# Design review: a nanobody against holo-ACP synthase

Target, holo-ACP synthase from Flavobacteriales: MISVGNDIEEVSRFRRLLEIKPQMLQRIFSQYEWEYSLSKNQAQTLAGIWCAKEAVVKAVFNIKTIDVLDVQIQHHKSGAPYVFDILHFEMFANFEFSISISHTKNYATAICIVQKLF

Starting nanobody: QVQLVESGGGLVQAGGSLRLSCAVSGRTSDIFFMGWFRQAPGKEREFVAGITLDNGYPYVADSAKGRFTISRDNAKNSVYLQMDSLKPEDTALYYCAAQEYGKYIHATNPARYHYWGQGTQVTVSS

The two are predicted to dock like this:
């Protein structure tokens, strides 16, 4: 079984939220996601992470309804993103999640492919 | 190749403490997430705690929460499990395990781990 999710988001939305309501964003992103964004172009990075979370949620929608807050996106030292442990859902131990995040100046997008390994 | 060696097990009275160590050698740059599992006789291996080596993000199983602490020392290529307030039901063979870089990290399932140590025995007497 293979399923796919994607999402696209305007970077300016996150730039504005960082200026006006930064504490709202801190509730949405994990401590590690937030700290990761501090060393980067923060608005672009948070928009990309959000897209990845949404892409994961969409990719598994017909399998299990989850919340974006259940999904944590982390990065390897190489900069490659990965899905870190969807803790409430042991069933996903038999799955593989592949994500990719891309940005332009104005947009972030992400795709998630989920595969059941068996 | 990666090799994991556990140490620090032993016999301890209930309420006591032990500190387990896991030394990592070989291609340590390939290792991303490390976990401790335990296995009592006749039972399956169960997750105890894990940690990301890059950012030190810990994850502790509910059965050990508040009693066990996982930490890392990247300079020594080592991960530690501090076990406090030990109970007889903590008696088990404790394994260190590691996951390589990947697209998805699932902390609690032993099938997701690529490398395993030989284990160190922890025995808690009442």
């Amino acid at each position: 079984m293979i399923s796919v999710g994607n999402d696209i988001e305007e970077v300016s939305r996150f730039r504005r939220l960082l200026e006006i309501k930064p504490q709202m964003l801190q509730r949405i992103f994990s401590q590690y996601e937030w700290e990761y964004s501090l060393s980067k172009n923060q608005a672009q990075t948070l928009a990309g992470i959000w897209c990845a979370k949404e892409a994961v949620v969409k990719a598994v929608f017909n399998i299990k309804t989850i919340d974006v807050l259940d999904v944590q996106i982390q990065h390897h030292k190489s900069g490659a993103p990965y899905v870190f442990d969807i803790l409430h859902f042991e069933m996903f131990a038999n799955f593989e999640f592949s994500i990719s995040i891309s940005h332009t100046k104005n947009y972030a997008t992400a795709i998630c492919i989920v595969q059941k390994l068996f | 190749q990666v090799q994991l060696v556990e140490s620090g097990g032993g016999l301890v009275q209930a309420g006591g403490s032990l500190r387990l160590s896991c030394a990592v050698s070989g291609r340590t740059s390939d290792i991303f997430f490390m976990g401790w599992f335990r296995q009592a006789p006749g039972k399956e291996r169960e997750f105890v705690a894990g940690i990301t080596l890059d950012n030190g993000y810990p994850y502790v199983a509910d059965s050990a929460k508040g009693r066990f602490t996982i930490s890392r020392d990247n300079a020594k290529n080592s991960v530690y499990l501090q076990m406090d307030s030990l109970k007889p039901e903590d008696t088990a063979l404790y394994y260190c395990a590691a996951q390589e870089y990947g697209k998805y990290i699932h902390a609690t399932n032993p099938a997701r781990y690529h490398y395993w140590g030989q284990g160190t025995q922890v025995t808690v007497s009442s």

The site centres on the target strand running from Y82 to I86, flanked by target Q74 to K77 and by a loop and strand spanning target F89 to F97. In the starting design, CDR3 pairs with the central strand through backbone hydrogen bonds, while CDR1 lies against target H76, Y82 and F84.

All structures here are model-generated, and their effects on binding are predicted rather than measured. Numbering is sequential along each chain, with no antibody scheme, and residues belong to the binder unless marked as the target's. Each mutant is made from the current lead, the best design up to that point.

1. A107Y replaces a CDR3 alanine that only grazes target D85. Carrying it, the binder is predicted to bind less well than the starting design, which remains the lead. The tyrosine rests on target F84 and D85, but Y104 loses contact with target E96. Fitting a large ring here may disturb the rest of the loop.

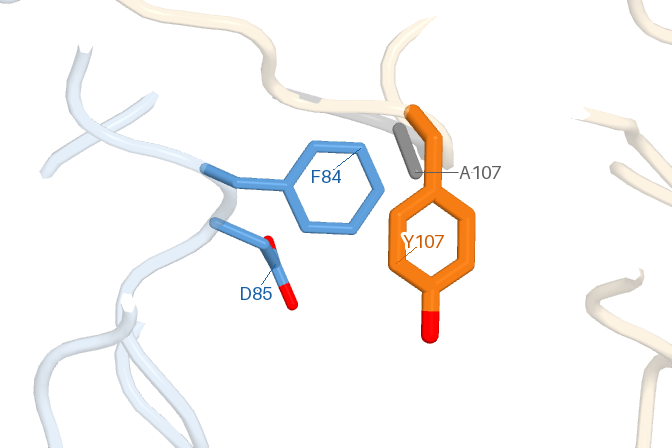
A107Y beside target F84 and D85, with the old side chain in gray, the new one in orange and target residues in blue. Dashes in these pictures mark polar contacts in a single prediction; the text goes by what most predictions agree on, which may be fewer bonds.

2. H106S changes a CDR3 histidine that rests against target A93. The swap seems favorable to predicted binding and is carried forward. Both S106 and Y104 now hydrogen-bond to target D85, and Y59 reaches target I86, although Y104 gives up target F95 and E96. A small hydroxyl side chain probably suits the nearby carboxylate better than the bulkier histidine does.

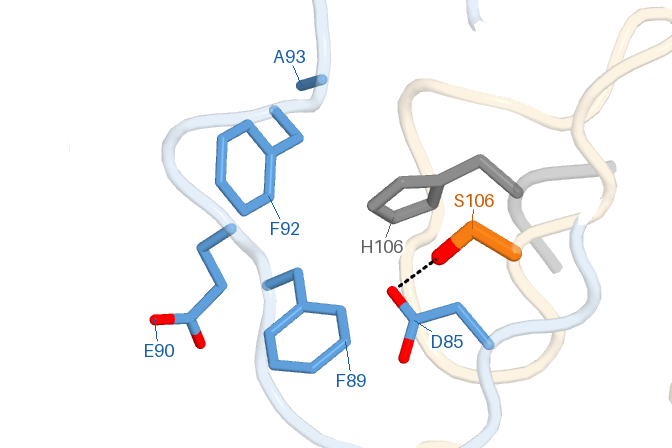
H106S with target D85, E90 and A93.

3. Y104L+I105V alters the middle of CDR3, where Y104 contacts target V83, D85, F92 and F97, and I105 lies on target Y82 and F84. Predicted affinity drops sharply, and the lead stands. V105 keeps the isoleucine's contacts, including its backbone bonds. L104 gains target F89 but loses target D85 and F92, and S106 loses its side-chain hydrogen bond. This points toward position 104, though neither swap is tested alone.

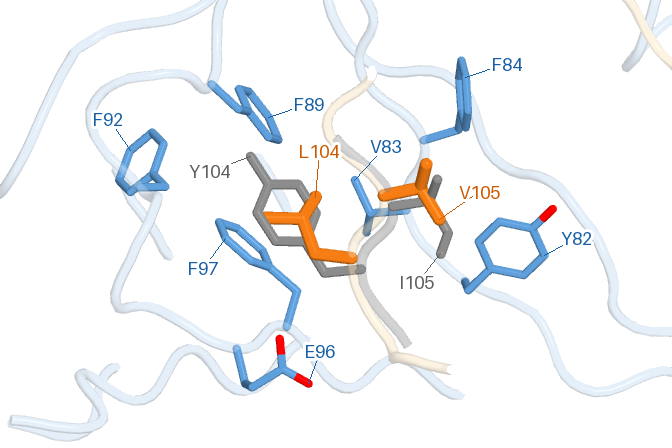
Y104L+I105V with target Y82, V83, F84, F89, F92 and F97.

4. F32N+F33I+A111V replaces two CDR1 rings, F32 on target H76 and Y82 and F33 on target F84, plus an alanine that brushes target A93. The models suggest this renders the binder less potent than the current lead, so it is dropped. N32 hydrogen-bonds to target Y82 but leaves target H76, while I33 and V111 keep their predecessors' partners. Lost aromatic packing is a plausible cost.

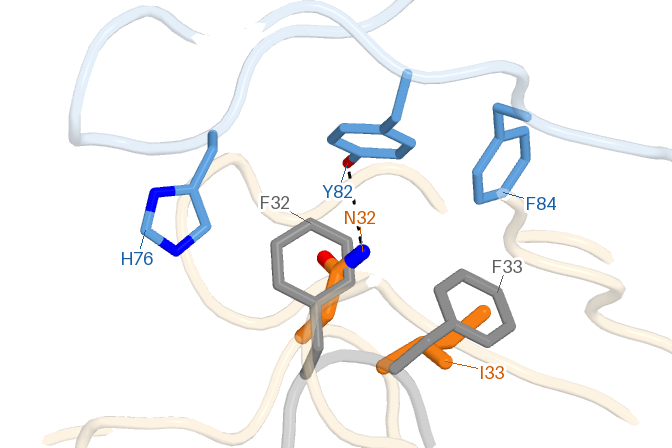
F32N+F33I with target H76, Y82 and F84.

5. N109V+R112I changes an asparagine that skims target F89, E90 and A93, and an arginine that salt-bridges to target E96 and hydrogen-bonds to the backbone of target A93 and F95. With both in place, the binder is predicted to fall far short of the current lead. V109 meets target E90 and I112 touches target A93, but the arginine's polar bonds are gone, as is the backbone bond from A107 to target D85. An aliphatic side chain cannot supply the arginine's network, which likely explains much of the loss.

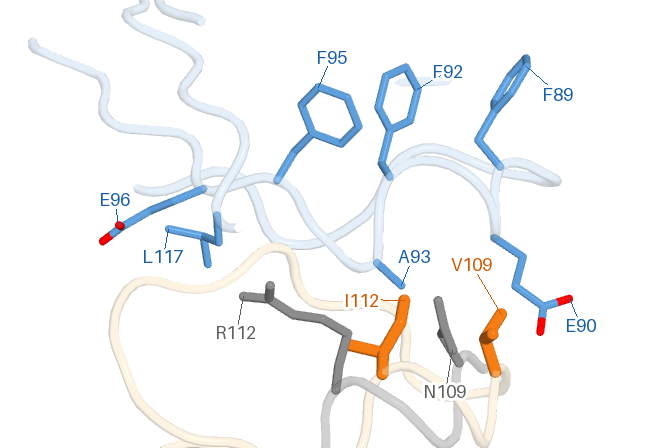
N109V+R112I with target E90, A93, F95 and E96.

6. Y104F+T108P+R112S removes the hydroxyl from Y104, which is bonded to target D85, replaces a threonine lying on target I86, and shortens the arginine paired with target E96. Carrying these, the binder is expected to be severely impaired relative to the current lead. It cannot be placed reliably on the target, so no new contacts can be read. Lost polar bonds or a proline-constrained backbone could each be responsible.

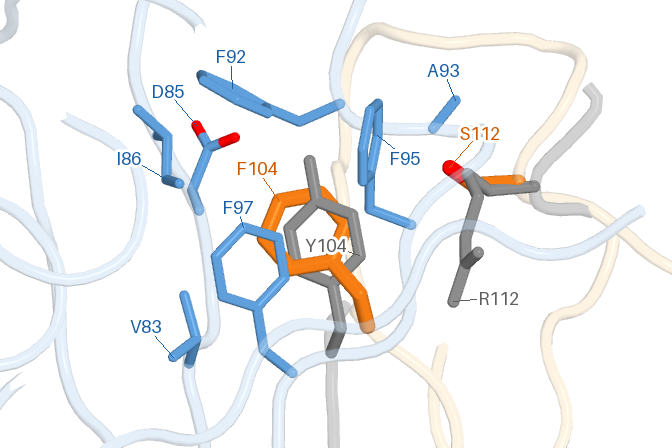
Y104F+R112S with target D85, F92, A93, F95 and F97.

7. F33Y+A107P changes two residues that touch target F84; A107 also contacts target I86 and makes a backbone bond with target D85. The pair appears highly favorable to predicted binding and joins the lead. Y33 stays on target F84, P107 lies against target F84 and D85, and in CDR2, D54 and N55 gain bonds to the backbone of target K77 and H75, respectively. Proline cannot donate a backbone hydrogen bond, but it may compensate by holding CDR3 in its bound shape. How the two swaps share the gain is unknown.

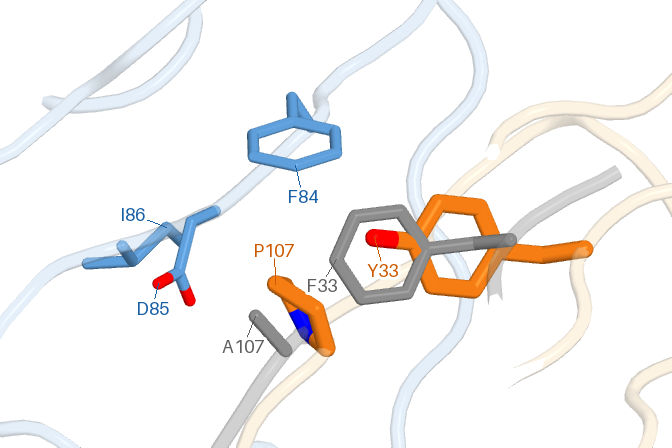
F33Y+A107P with target F84, D85 and I86.

8. F32L+Y33K+S106T changes the rings on target H76 and F84, along with the serine bonded to target F84 and D85. Computed affinity falls steeply, and the lead is unchanged. The models settle on no dependable binding mode. As in mutant 4, both CDR1 rings are removed, which may be the cause, although the new charge or threonine's extra methyl could also interfere.

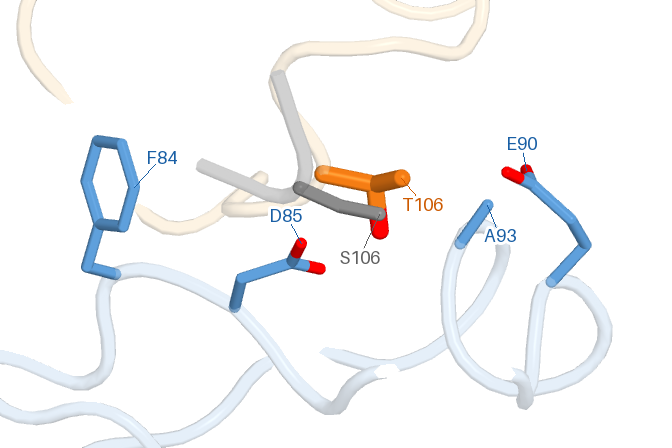
S106T with target F84, D85, E90 and A93.

9. K103F+Y104V replaces a lysine that pairs with the backbone of target V83 and touches target E96, and the tyrosine nestled among target V83, D85, I86, F92 and F97. The pair is predicted to render the binder far less potent than the current lead. No trustworthy complex emerges. Valine is probably too short to fill the tyrosine's place, and a ring at 103 may crowd the paired strands.

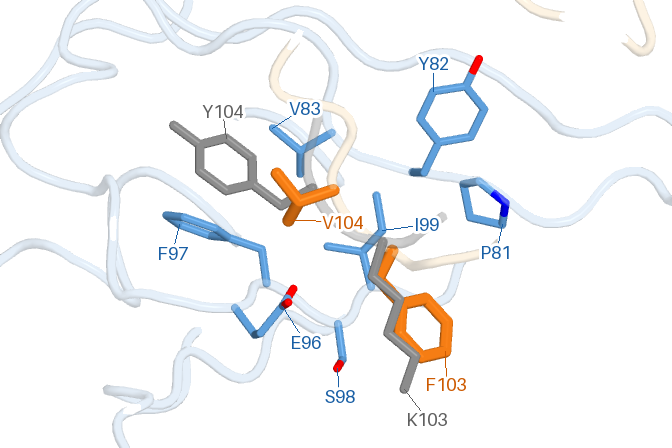
K103F+Y104V with target V83, E96, F97 and S98.

10. D54T+Y104S changes that same tyrosine and the CDR2 aspartate against target H76 and K77. With these in place, the binder greatly underperforms the current lead in the models. T54 hardly reaches target K77. S104 still touches target V83 and F97 and bonds to the latter's backbone, but leaves target D85, I86 and F92. K103 also loses its backbone bond, suggesting that a large side chain at 104 helps seat its neighbours.

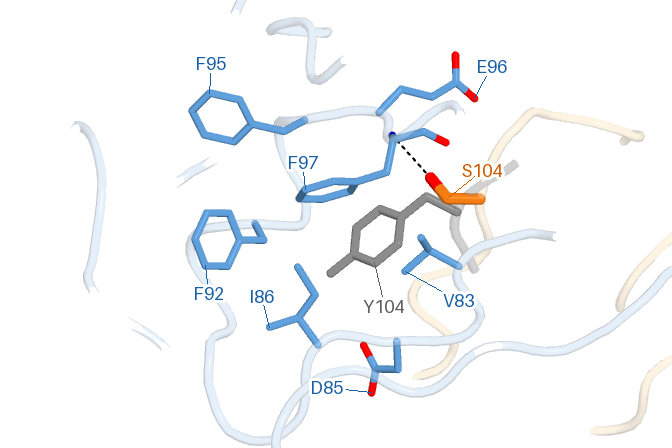
Y104S with target V83, D85, I86, F92 and F97.

11. T52Y+I105K alters a CDR2 threonine at the fringe of target Q74, Y82 and F84, and the isoleucine lying across those two rings. Carrying both, the binder is predicted to bind far more weakly than the current lead. Its position on the target is unresolved. Lysine may bury a charge on a largely nonpolar surface, and tyrosine may be too large for position 52.

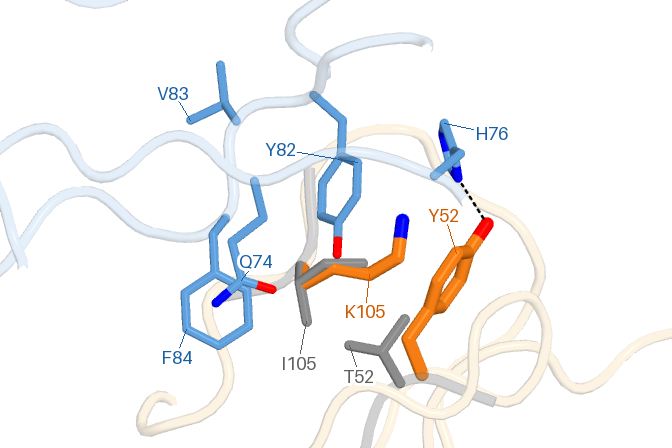
T52Y+I105K with target Q74, Y82 and F84.

12. P107Y replaces the proline resting on target F84 and D85. Placed in the current lead, it seems strongly unfavorable to modelled binding. Tyrosine touches the same two residues and Y101 gains a hydrogen bond to target H76, but D54 loses its packing there and N55 its bond to target H75. Since tyrosine also trails alanine, compactness and loop shape probably matter more here than added surface.

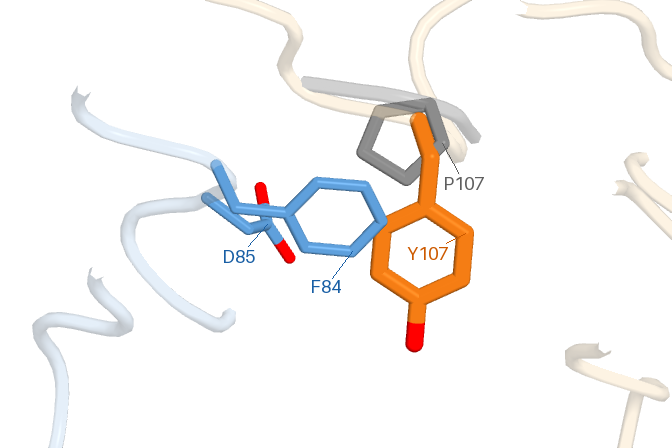
P107Y with target F84 and D85.

13. Y57F+Y101K+K103G changes Y57, which lies on target Y32; Y101, which has no lasting contact; and K103, which touches target E96 and pairs with target V83. Predicted affinity rises, and all three swaps enter the lead. G103 keeps the strand pairing and adds a backbone bond to target E96, while F57 and K101 have no steady partners. N55 gains a bond to target Y82 as D54 releases target K77. Glycine may let the backbone settle closer, but its effect is not isolated.

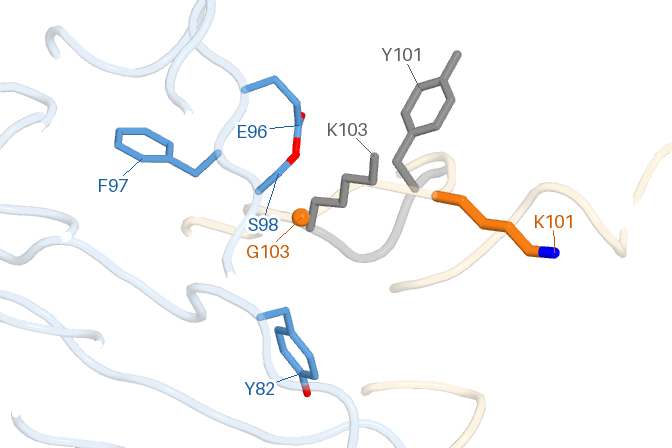
Y101K+K103G with target Y82, E96, F97 and S98.

14. N55F+R112W replaces the asparagine bonded to target H75 and Y82 and the arginine bonded to target A93, F95 and E96. The swaps are expected to leave the binder much less potent than the current lead. The modelled complex is too uncertain to interpret. Neither ring can reproduce the hydrogen-bond pattern it displaces, which is a likely reason.

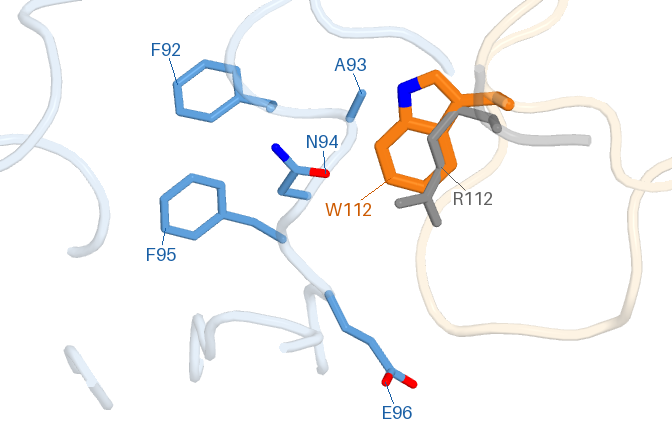
R112W with target A93, F95 and E96.

15. F32L+Y33F+G103K changes the rings on target H76, Y82 and F84, and the glycine bonded to target V83 and E96. With these in place, predicted binding lags far behind that of the current lead. L32 retains only target Y82, F33 stays on target F84, and K103 touches target S98 but lacks the bond to target E96. T52 and D54 also lose hydrogen bonds. Two swaps reverse parts of earlier gains and the third removes a ring, so any of them could contribute.

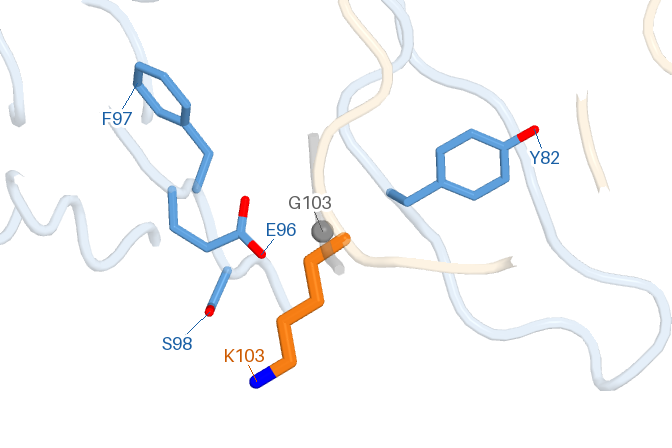
G103K with target Y82, E96, F97 and S98.

16. D54Y+Y59L alters CDR2, where D54 hydrogen-bonds to target H76 and Y59 leans on target F84. Carrying the pair, the binder is heavily impaired in computed binding against the current lead. No reliable arrangement is found. Tyrosine may not fit beside the target histidine, and leucine may cover the target phenylalanine less well.

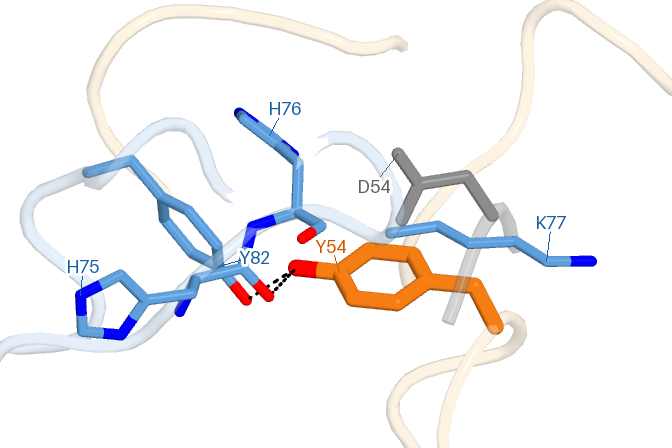
D54Y with target H75, H76, K77 and Y82.

17. N55D+F57V changes the asparagine bonded to target H75 and Y82, and a phenylalanine with no stable partner. The pair seems to matter little for predicted binding, and the current lead is kept. D55 trades those bonds for contact with target K77, V57 meets target Y32, and D54 regains its bond to the backbone of target K77. Gains and losses at this edge may roughly cancel.

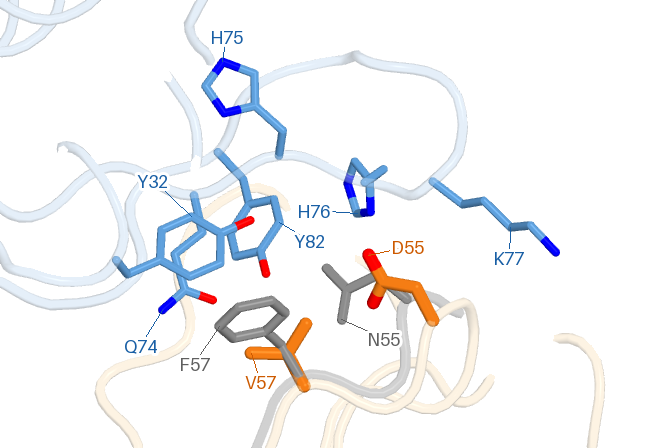
N55D+F57V with target Y32, H75, K77 and Y82.

The best design overall is mutant 13, which carries F33Y+Y57F+Y101K+K103G+H106S+A107P. It is predicted to bind far better than the starting nanobody, and its interface is modelled with confidence.

Final sequence: QVQLVESGGGLVQAGGSLRLSCAVSGRTSDIFYMGWFRQAPGKEREFVAGITLDNGFPYVADSAKGRFTISRDNAKNSVYLQMDSLKPEDTALYYCAAQEKGGYISPTNPARYHYWGQGTQVTVSS

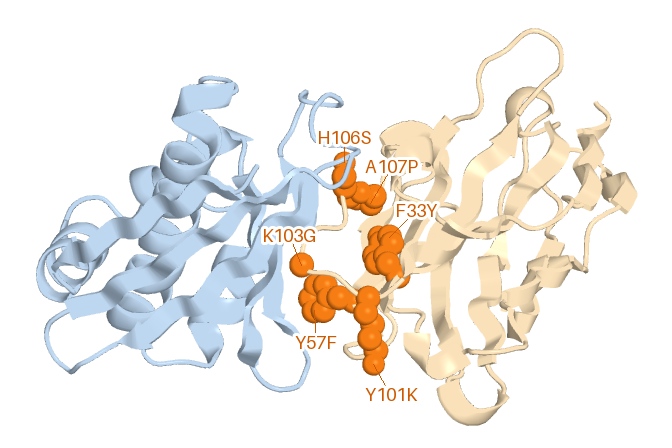
The final complex, with the target in pale blue, the binder in pale orange and side chains that differ from the start as orange spheres.

The predictions favor a CDR3 whose backbone pairs with target V83 and F84, with compact residues flanking two large ones. The compact set is glycine at 103, serine at 106 to bond with target D85, and proline at 107. Between them, Y104 fills the hydrophobic patch of target V83, I86, F92 and F97, and a nonpolar I105 covers target Y82 and F84. Further along, R112 supplies the reach and charge to engage target E96 and the neighbouring backbone.

Outside CDR3, the models favor aromatic rings at 32, 33 and 59 against target H76, Y82 and F84, and small polar residues at 52, 54 and 55. Positions 57 and 101 appear more permissive. The predictions disfavor tyrosine at 107 and prefer serine to histidine at 106, the only conclusions resting on single swaps. Less directly, the combined mutants argue against shrinking Y104, replacing R112, putting a charge at 105, removing the CDR1 rings, or adding bulky aromatics at 52, 54 or 55.